The target is the eukaryotic 60S ribosomal protein L9: MIVGVTKGFEYKMRFVYAHFPINVTMANKGTRVEIRNFLGEKIVRVVECDPGVTVTRTVEVKDEIVLVGNDINCVSRTAALIQQICAVKRKDIRKFLDGIYVSAKGNVVKS

The starting design is a 63-residue minibinder: HHDDEEDEALIESYYKQRERLFDEALEAADKNGNAELSDEAFDKTIAKVYELREKLIEALDNQ

The site spans a surface of target strands, including R14, V16 and the stretch from Y101 to N107, and a neighboring loop region from A87 to D98. The binder lays two helices against this site, and the loop joining them pairs with the target backbone at S103 and K105. Every structure and outcome here comes from computation, and none has been measured. Each variant is made from, and compared with, the working design, meaning the best one so far.

We begin with I11V and L26R, both in the binder's first helix. I11 rests against target R90, and L26 against target K105. The variant is far inferior by the score, and no reliable bound structure emerges. Valine has less reach than isoleucine, and arginine would put a positive charge beside a lysine, so either mutation could be responsible.

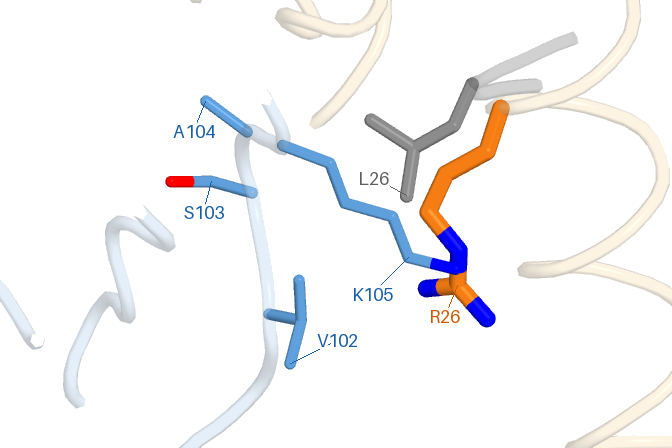
L26R is shown near target V102, S103, A104 and K105, with the old side chain in gray, the new one in orange and target residues in blue. The close-ups each come from a single predicted structure, whose polar contacts are dashed; the text follows the consensus of the predictions, so the two can differ.

Next come F42S and D61Y in the second helix. F42 lies across target R14, V16, Y101 and S103, while D61 has no lasting contact. This pair also proves far inferior, leaving the binder's placement uncertain. A likely cause is that a small, polar serine cannot cover the surface that the phenyl ring covers.

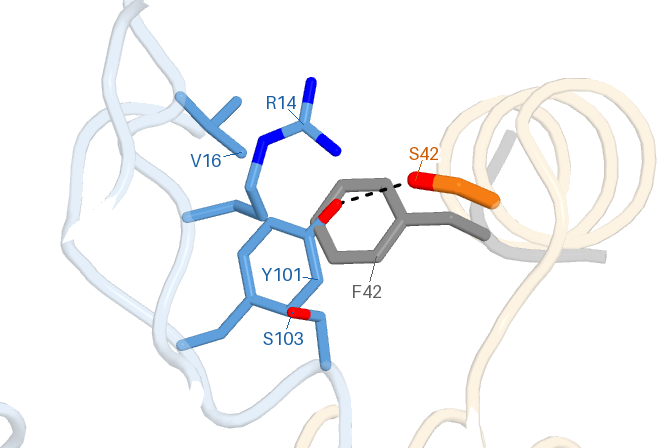
F42S is shown with target R14, V16, Y101 and S103.

N32R and A35S alter the connecting loop. N32 does not consistently meet the target, whereas the backbone of A35 hydrogen-bonds to that of target K105. By the score the result is far inferior, and the complex cannot be modelled with confidence. Serine can make the same backbone bond as alanine, so the contacts offer no direct explanation, though either mutation might disturb the loop's shape.

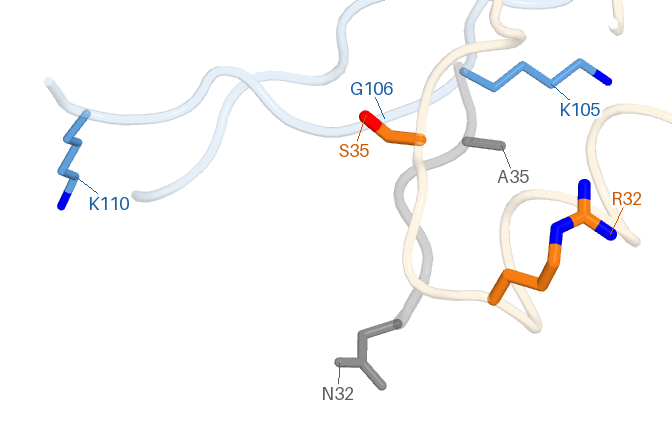
A35S and N32R appear with target K105, G106 and K110.

Y15R and F42L replace an aromatic residue in each helix. Y15 leans on target A87 and hydrogen-bonds to the backbone of V88, and F42 covers the strand surface. The variant is far inferior to the working design. Binder R15 keeps the tyrosine's contacts, but L42 retains only target R14. Nearby packing shifts as well: binder I46 loses target Y101, while binder R18 and V49 pick up target F96. The losses suggest that leucine is a poor substitute for the flat ring, although Y15R may contribute.

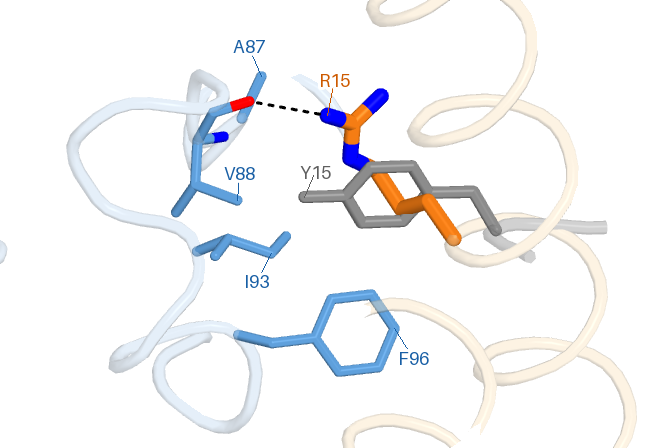
Y15R is drawn beside target A87, V88, I93 and F96.

Y15W puts a larger ring in place of the tyrosine that meets target A87 and V88, and D23Q neutralizes a residue that only grazes target K105. The score rates this variant inferior. Binder W15 packs against target A87 and F96 but makes no hydrogen bond to V88, and Q23 has no steady partner. The added ring surface may not repay the lost bond.

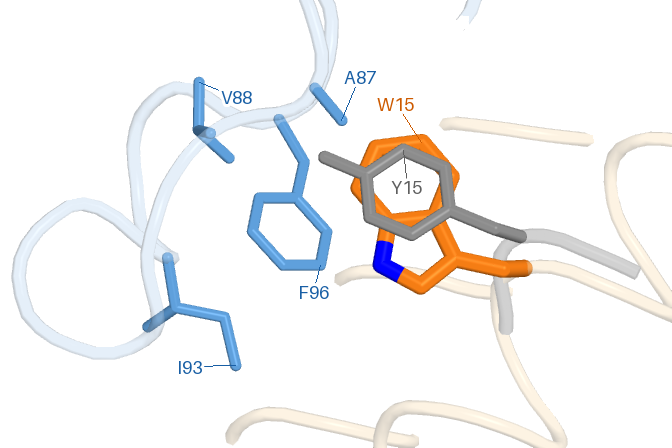
Y15W is shown with target A87, V88, I93 and F96.

F42D and I57E introduce acids into the second helix, one at the ring covering target V16 and Y101, the other at a position without regular target contact. The outcome is far inferior, with no dependable binding geometry. Although target R14 offers a positive charge nearby, aspartate probably suits the nonpolar part of this patch badly.

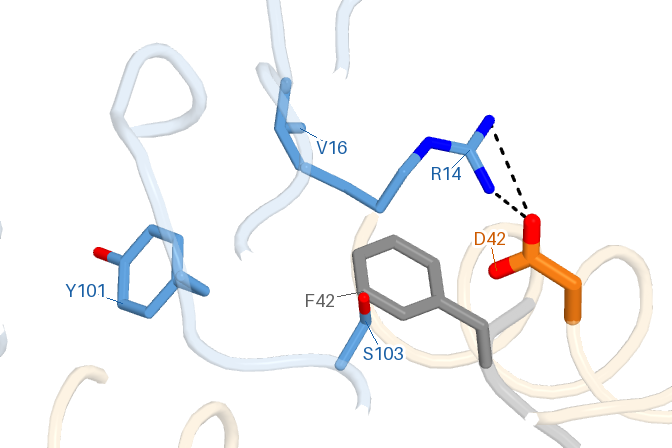
F42D appears among target R14, V16, Y101 and S103.

L37T and D39W sit where the loop enters the second helix. L37 lies against target S103 and pairs with its backbone, and D39 forms a salt bridge with target R14. Together the mutations are far inferior by the score, and the binder finds no convincing position. Tryptophan cannot form the salt bridge, and the shorter, branched threonine may fit the loop less well.

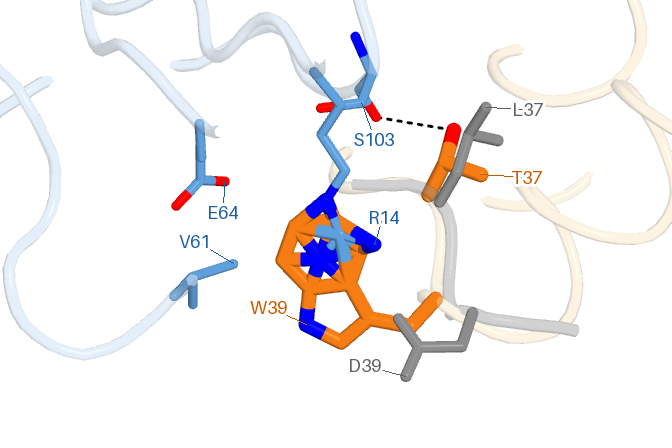
D39W and L37T are shown with target R14, V61, E64 and S103.

Now consider Y50Q with L56F. Y50 touches target L97, while L56 has no persistent contact at this stage. The score is essentially unchanged, and the working design is kept. Binder Q50 only brushes target L97, and binder R53 loses its packing there too, which suggests that these particular contacts contribute little.

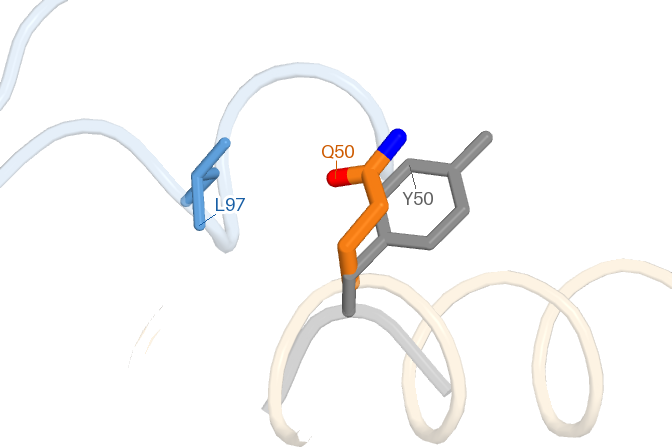
Y50Q is drawn next to target L97.

F42Y adds a hydroxyl to the ring lying on target R14, V16, Y101 and S103, and L56M changes a residue with no steady partner. This variant is far inferior and yields no trustworthy complex. Since position 56 has just accepted phenylalanine, suspicion falls on F42Y. The ring's tip may have no room for a hydroxyl, or no hydrogen-bond partner for it.

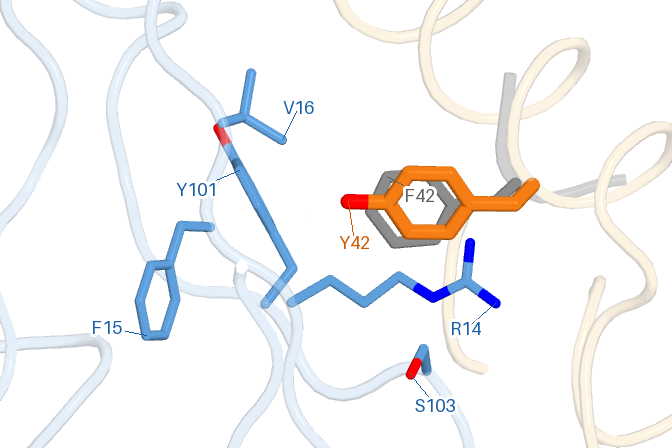
F42Y is shown with target R14, F15, V16, Y101 and S103.

E36P is paired with F42L. In the binder's loop, E36 forms a salt bridge with target K12 and touches A104, while F42 covers the adjoining strand surface. The score is again far inferior, and the bound arrangement is unresolved. Proline removes the charge and constrains the backbone, which could compound the loss of the aromatic ring.

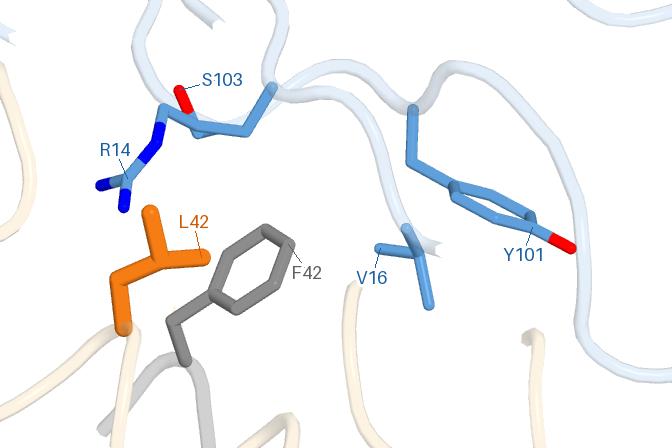
F42L appears with target R14, V16, Y101 and S103.

H1P changes the binder's first residue, which makes no stable contact, and Y50E replaces the tyrosine resting on target L97. The variant comes out about level with the working design and is not adopted. Binder P1 stays uninvolved, and E50 still meets target L97, presumably through the nonpolar stem of its side chain. Position 50 appears not to need a ring.

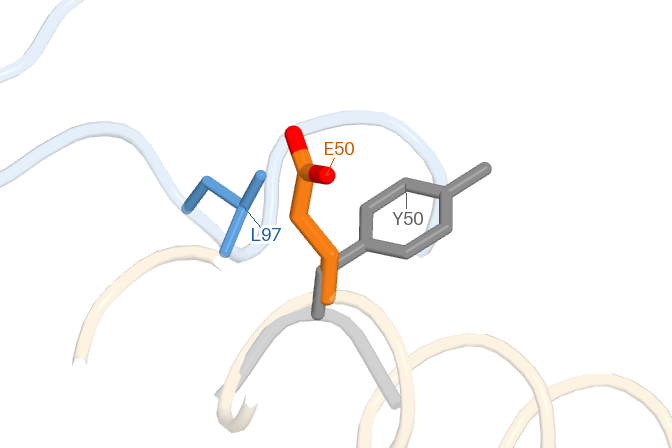
Y50E is shown beside target L97.

G33W enlarges a loop residue that skims target K105 and G106, and F42E puts an acid in place of the ring on the strand surface. By the score, the combination is far inferior. Binder W33 makes only glancing contact. E42 gains a salt bridge to target R14 and a hydrogen bond to Y101, but no longer covers V16 or S103. Meanwhile binder D39 loses target R14, and binder R18 loses target Y101. The glutamate seems to take over partners that were already satisfied while giving up nonpolar packing.

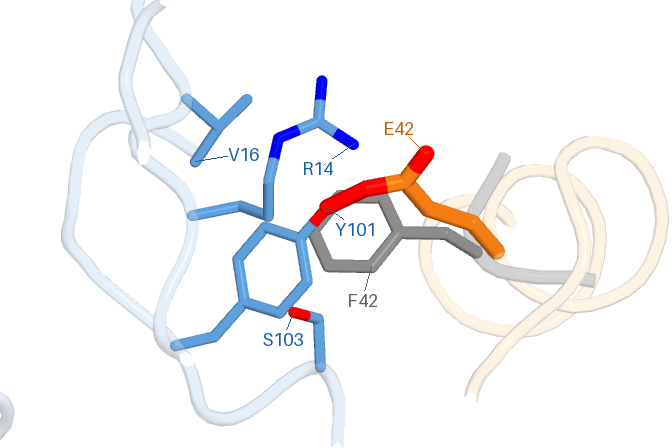
F42E is drawn with target R14, V16, Y101 and S103.

H1P returns at the free terminus, this time with I46M in the second helix, where I46 sits against target V16 and Y101. The variant is superior by the score and becomes the working design, carrying both mutations forward. Binder M46 keeps those partners and also reaches target L97. The longer, flexible methionine plausibly links the strand surface to the target's loop. It is the likelier source of the gain, because P1 has no steady contact and brought no evident benefit alongside Y50E.

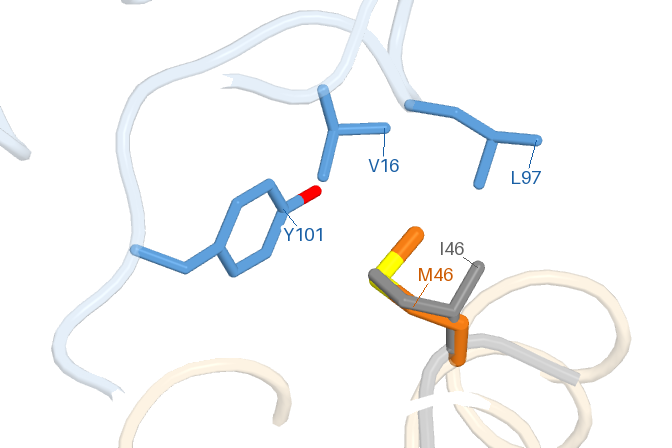
I46M is shown with target V16, L97 and Y101.

Y15W and M46W place a tryptophan in each helix. In the new working design, Y15 contacts target F96 as well as A87 and the V88 backbone, and M46 spans target V16, L97 and Y101. The result is far inferior, with no credible placement of the binder. Y15W has already appeared in an inferior variant, and a rigid indole at position 46 may be too bulky for the space methionine occupies.

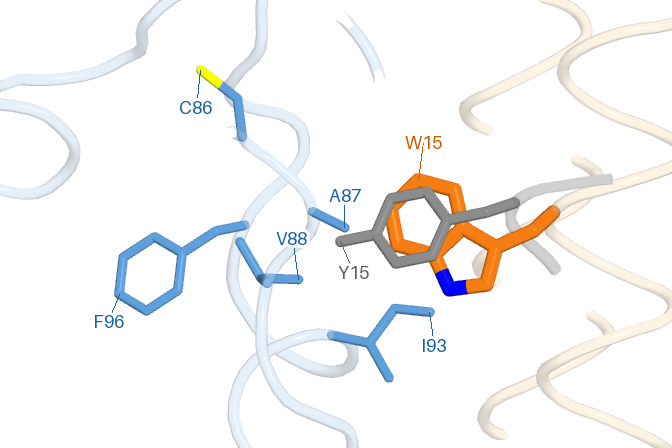
Y15W appears with target C86, A87, V88, I93 and F96.

L26W and L37F exchange leucines for aromatic residues. L26 lies on target K105, and L37 meets target S103 through packing and a backbone hydrogen bond. This variant scores as far inferior, and its predicted complex is too uncertain to interpret. Larger rings might push the binder's loop away from the strand it pairs with.

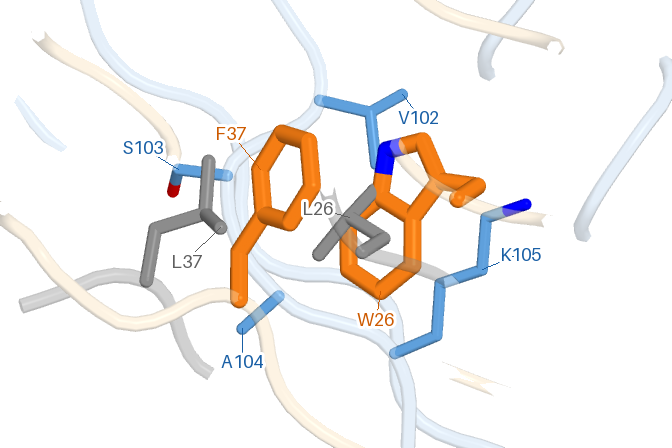
L26W and L37F are drawn with target V102, S103, A104 and K105.

Y15I replaces the tyrosine contacting target A87, V88 and F96, while A35E changes the residue paired with the backbone of target K105. Against the working design, the pair is far inferior. Binder E35 preserves the backbone bond, but I15 scarcely reaches target A87 and loses the other contacts. This points to Y15I, since isoleucine lacks both the length and the hydroxyl of tyrosine, though a cost from A35E cannot be excluded.

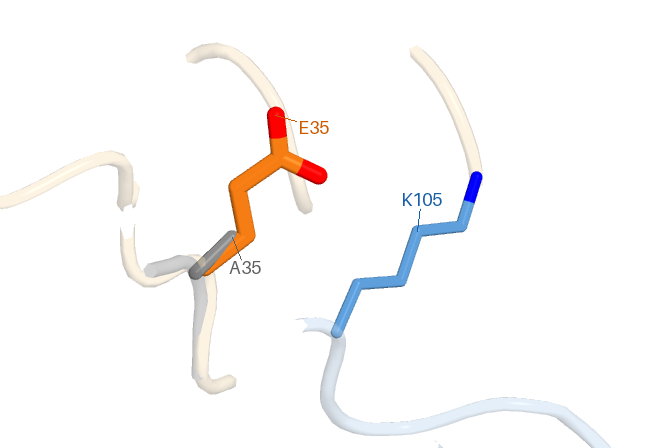
A35E is shown next to target K105.

Y14V and D43K change one position in each helix. Binder Y14 packs against target F96 and hydrogen-bonds to its backbone, while D43 has no regular partner. The variant is far superior by the score, and both mutations join the working design. Binder V14 still touches target F96 without the hydrogen bond, binder R18 and V49 gain packing on that ring, and binder I11 shifts from it to target I93. The smaller valine may let the helices settle around the target's loop. K43 makes no steady contact, but it could help by offsetting the binder's many acidic residues, so the credit cannot be assigned to either alone.

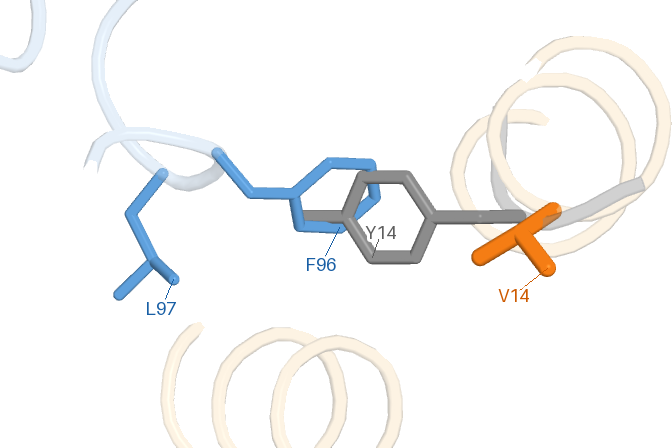
Y14V is drawn with target F96 and L97.

H2Q and L60D lie near opposite ends of the binder. H2 has no lasting contact, while L60 now rests on target R90 and I93 and hydrogen-bonds to R90 through its backbone. The score places this variant as inferior. Binder Q2 remains uninvolved. D60 forms a salt bridge with target R90, but binder D61 loses its own, and neither D60 nor binder I11 packs against target I93. The likely net effect is to move a salt bridge at the expense of hydrophobic contact.

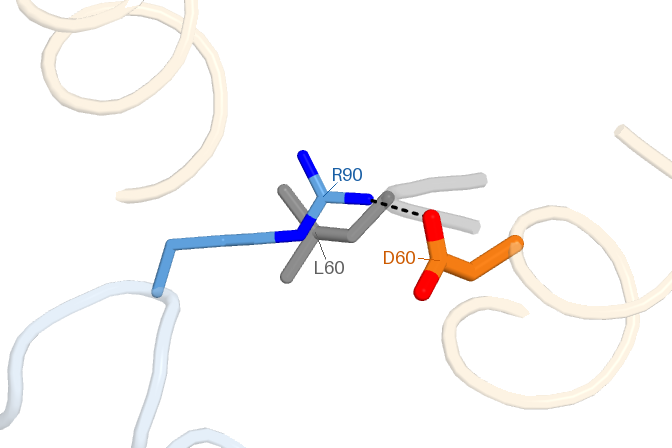
L60D is shown near target R90, with the old binder superimposed on the new pose.

M46R and R53K both fall in the second helix. M46 covers target V16, L97 and Y101, while R53 lies along target R94, F96 and L97 and hydrogen-bonds to the R94 backbone. The variant is far inferior by the score. Binder R46 retains only target L97, whereas K53 loses L97 but keeps its other contacts. Placing a charge in the nonpolar space at position 46 is probably the larger problem.

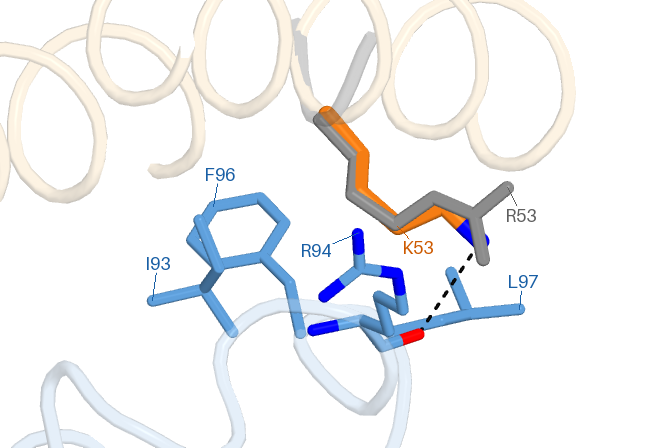
R53K appears with target I93, R94, F96 and L97.

The best design overall carries H1P, Y14V, D43K and I46M. It is far superior to the starting design by the score, and its interface is predicted with confidence.

Its sequence is: PHDDEEDEALIESVYKQRERLFDEALEAADKNGNAELSDEAFKKTMAKVYELREKLIEALDNQ

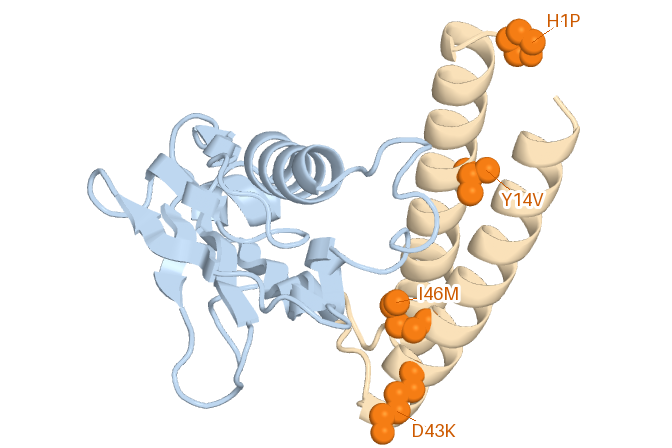
The whole final complex is shown with the target in pale blue, the binder in pale orange and the side chains that differ from the start as orange spheres.

For this target, the predictions favor a closely fitted, nonpolar center over target V16, L97 and Y101. Phenylalanine is preferred at binder position 42: every variant with a smaller, acidic or hydroxyl-bearing replacement is far inferior, although each also carries another mutation. At position 46 the favored residue is the flexible, hydrophobic methionine, and variants with tryptophan or arginine fare badly.

Against the target's loop, the predictions favor tyrosine at binder position 15, where it combines packing with a hydrogen bond to the target V88 backbone. They also favor the compact valine at 14, tested only together with lysine at 43. Binder R18, V49 and R53 help surround target F96, and binder I11 and L60 supply nonpolar contact with target R90 and I93. Position 50 is more forgiving and accepts glutamine or glutamate.

Along the target's strands, the modelled interface favors keeping the connecting loop as it is, with binder A35 and L37 paired to the backbone of target K105 and S103, leucine nearby at binder position 26, and binder D39 bridging to target R14. The changes to avoid, by these predictions, are extra bulk around that loop, charges in the nonpolar center, and new salt bridges that displace existing ones while sacrificing packing.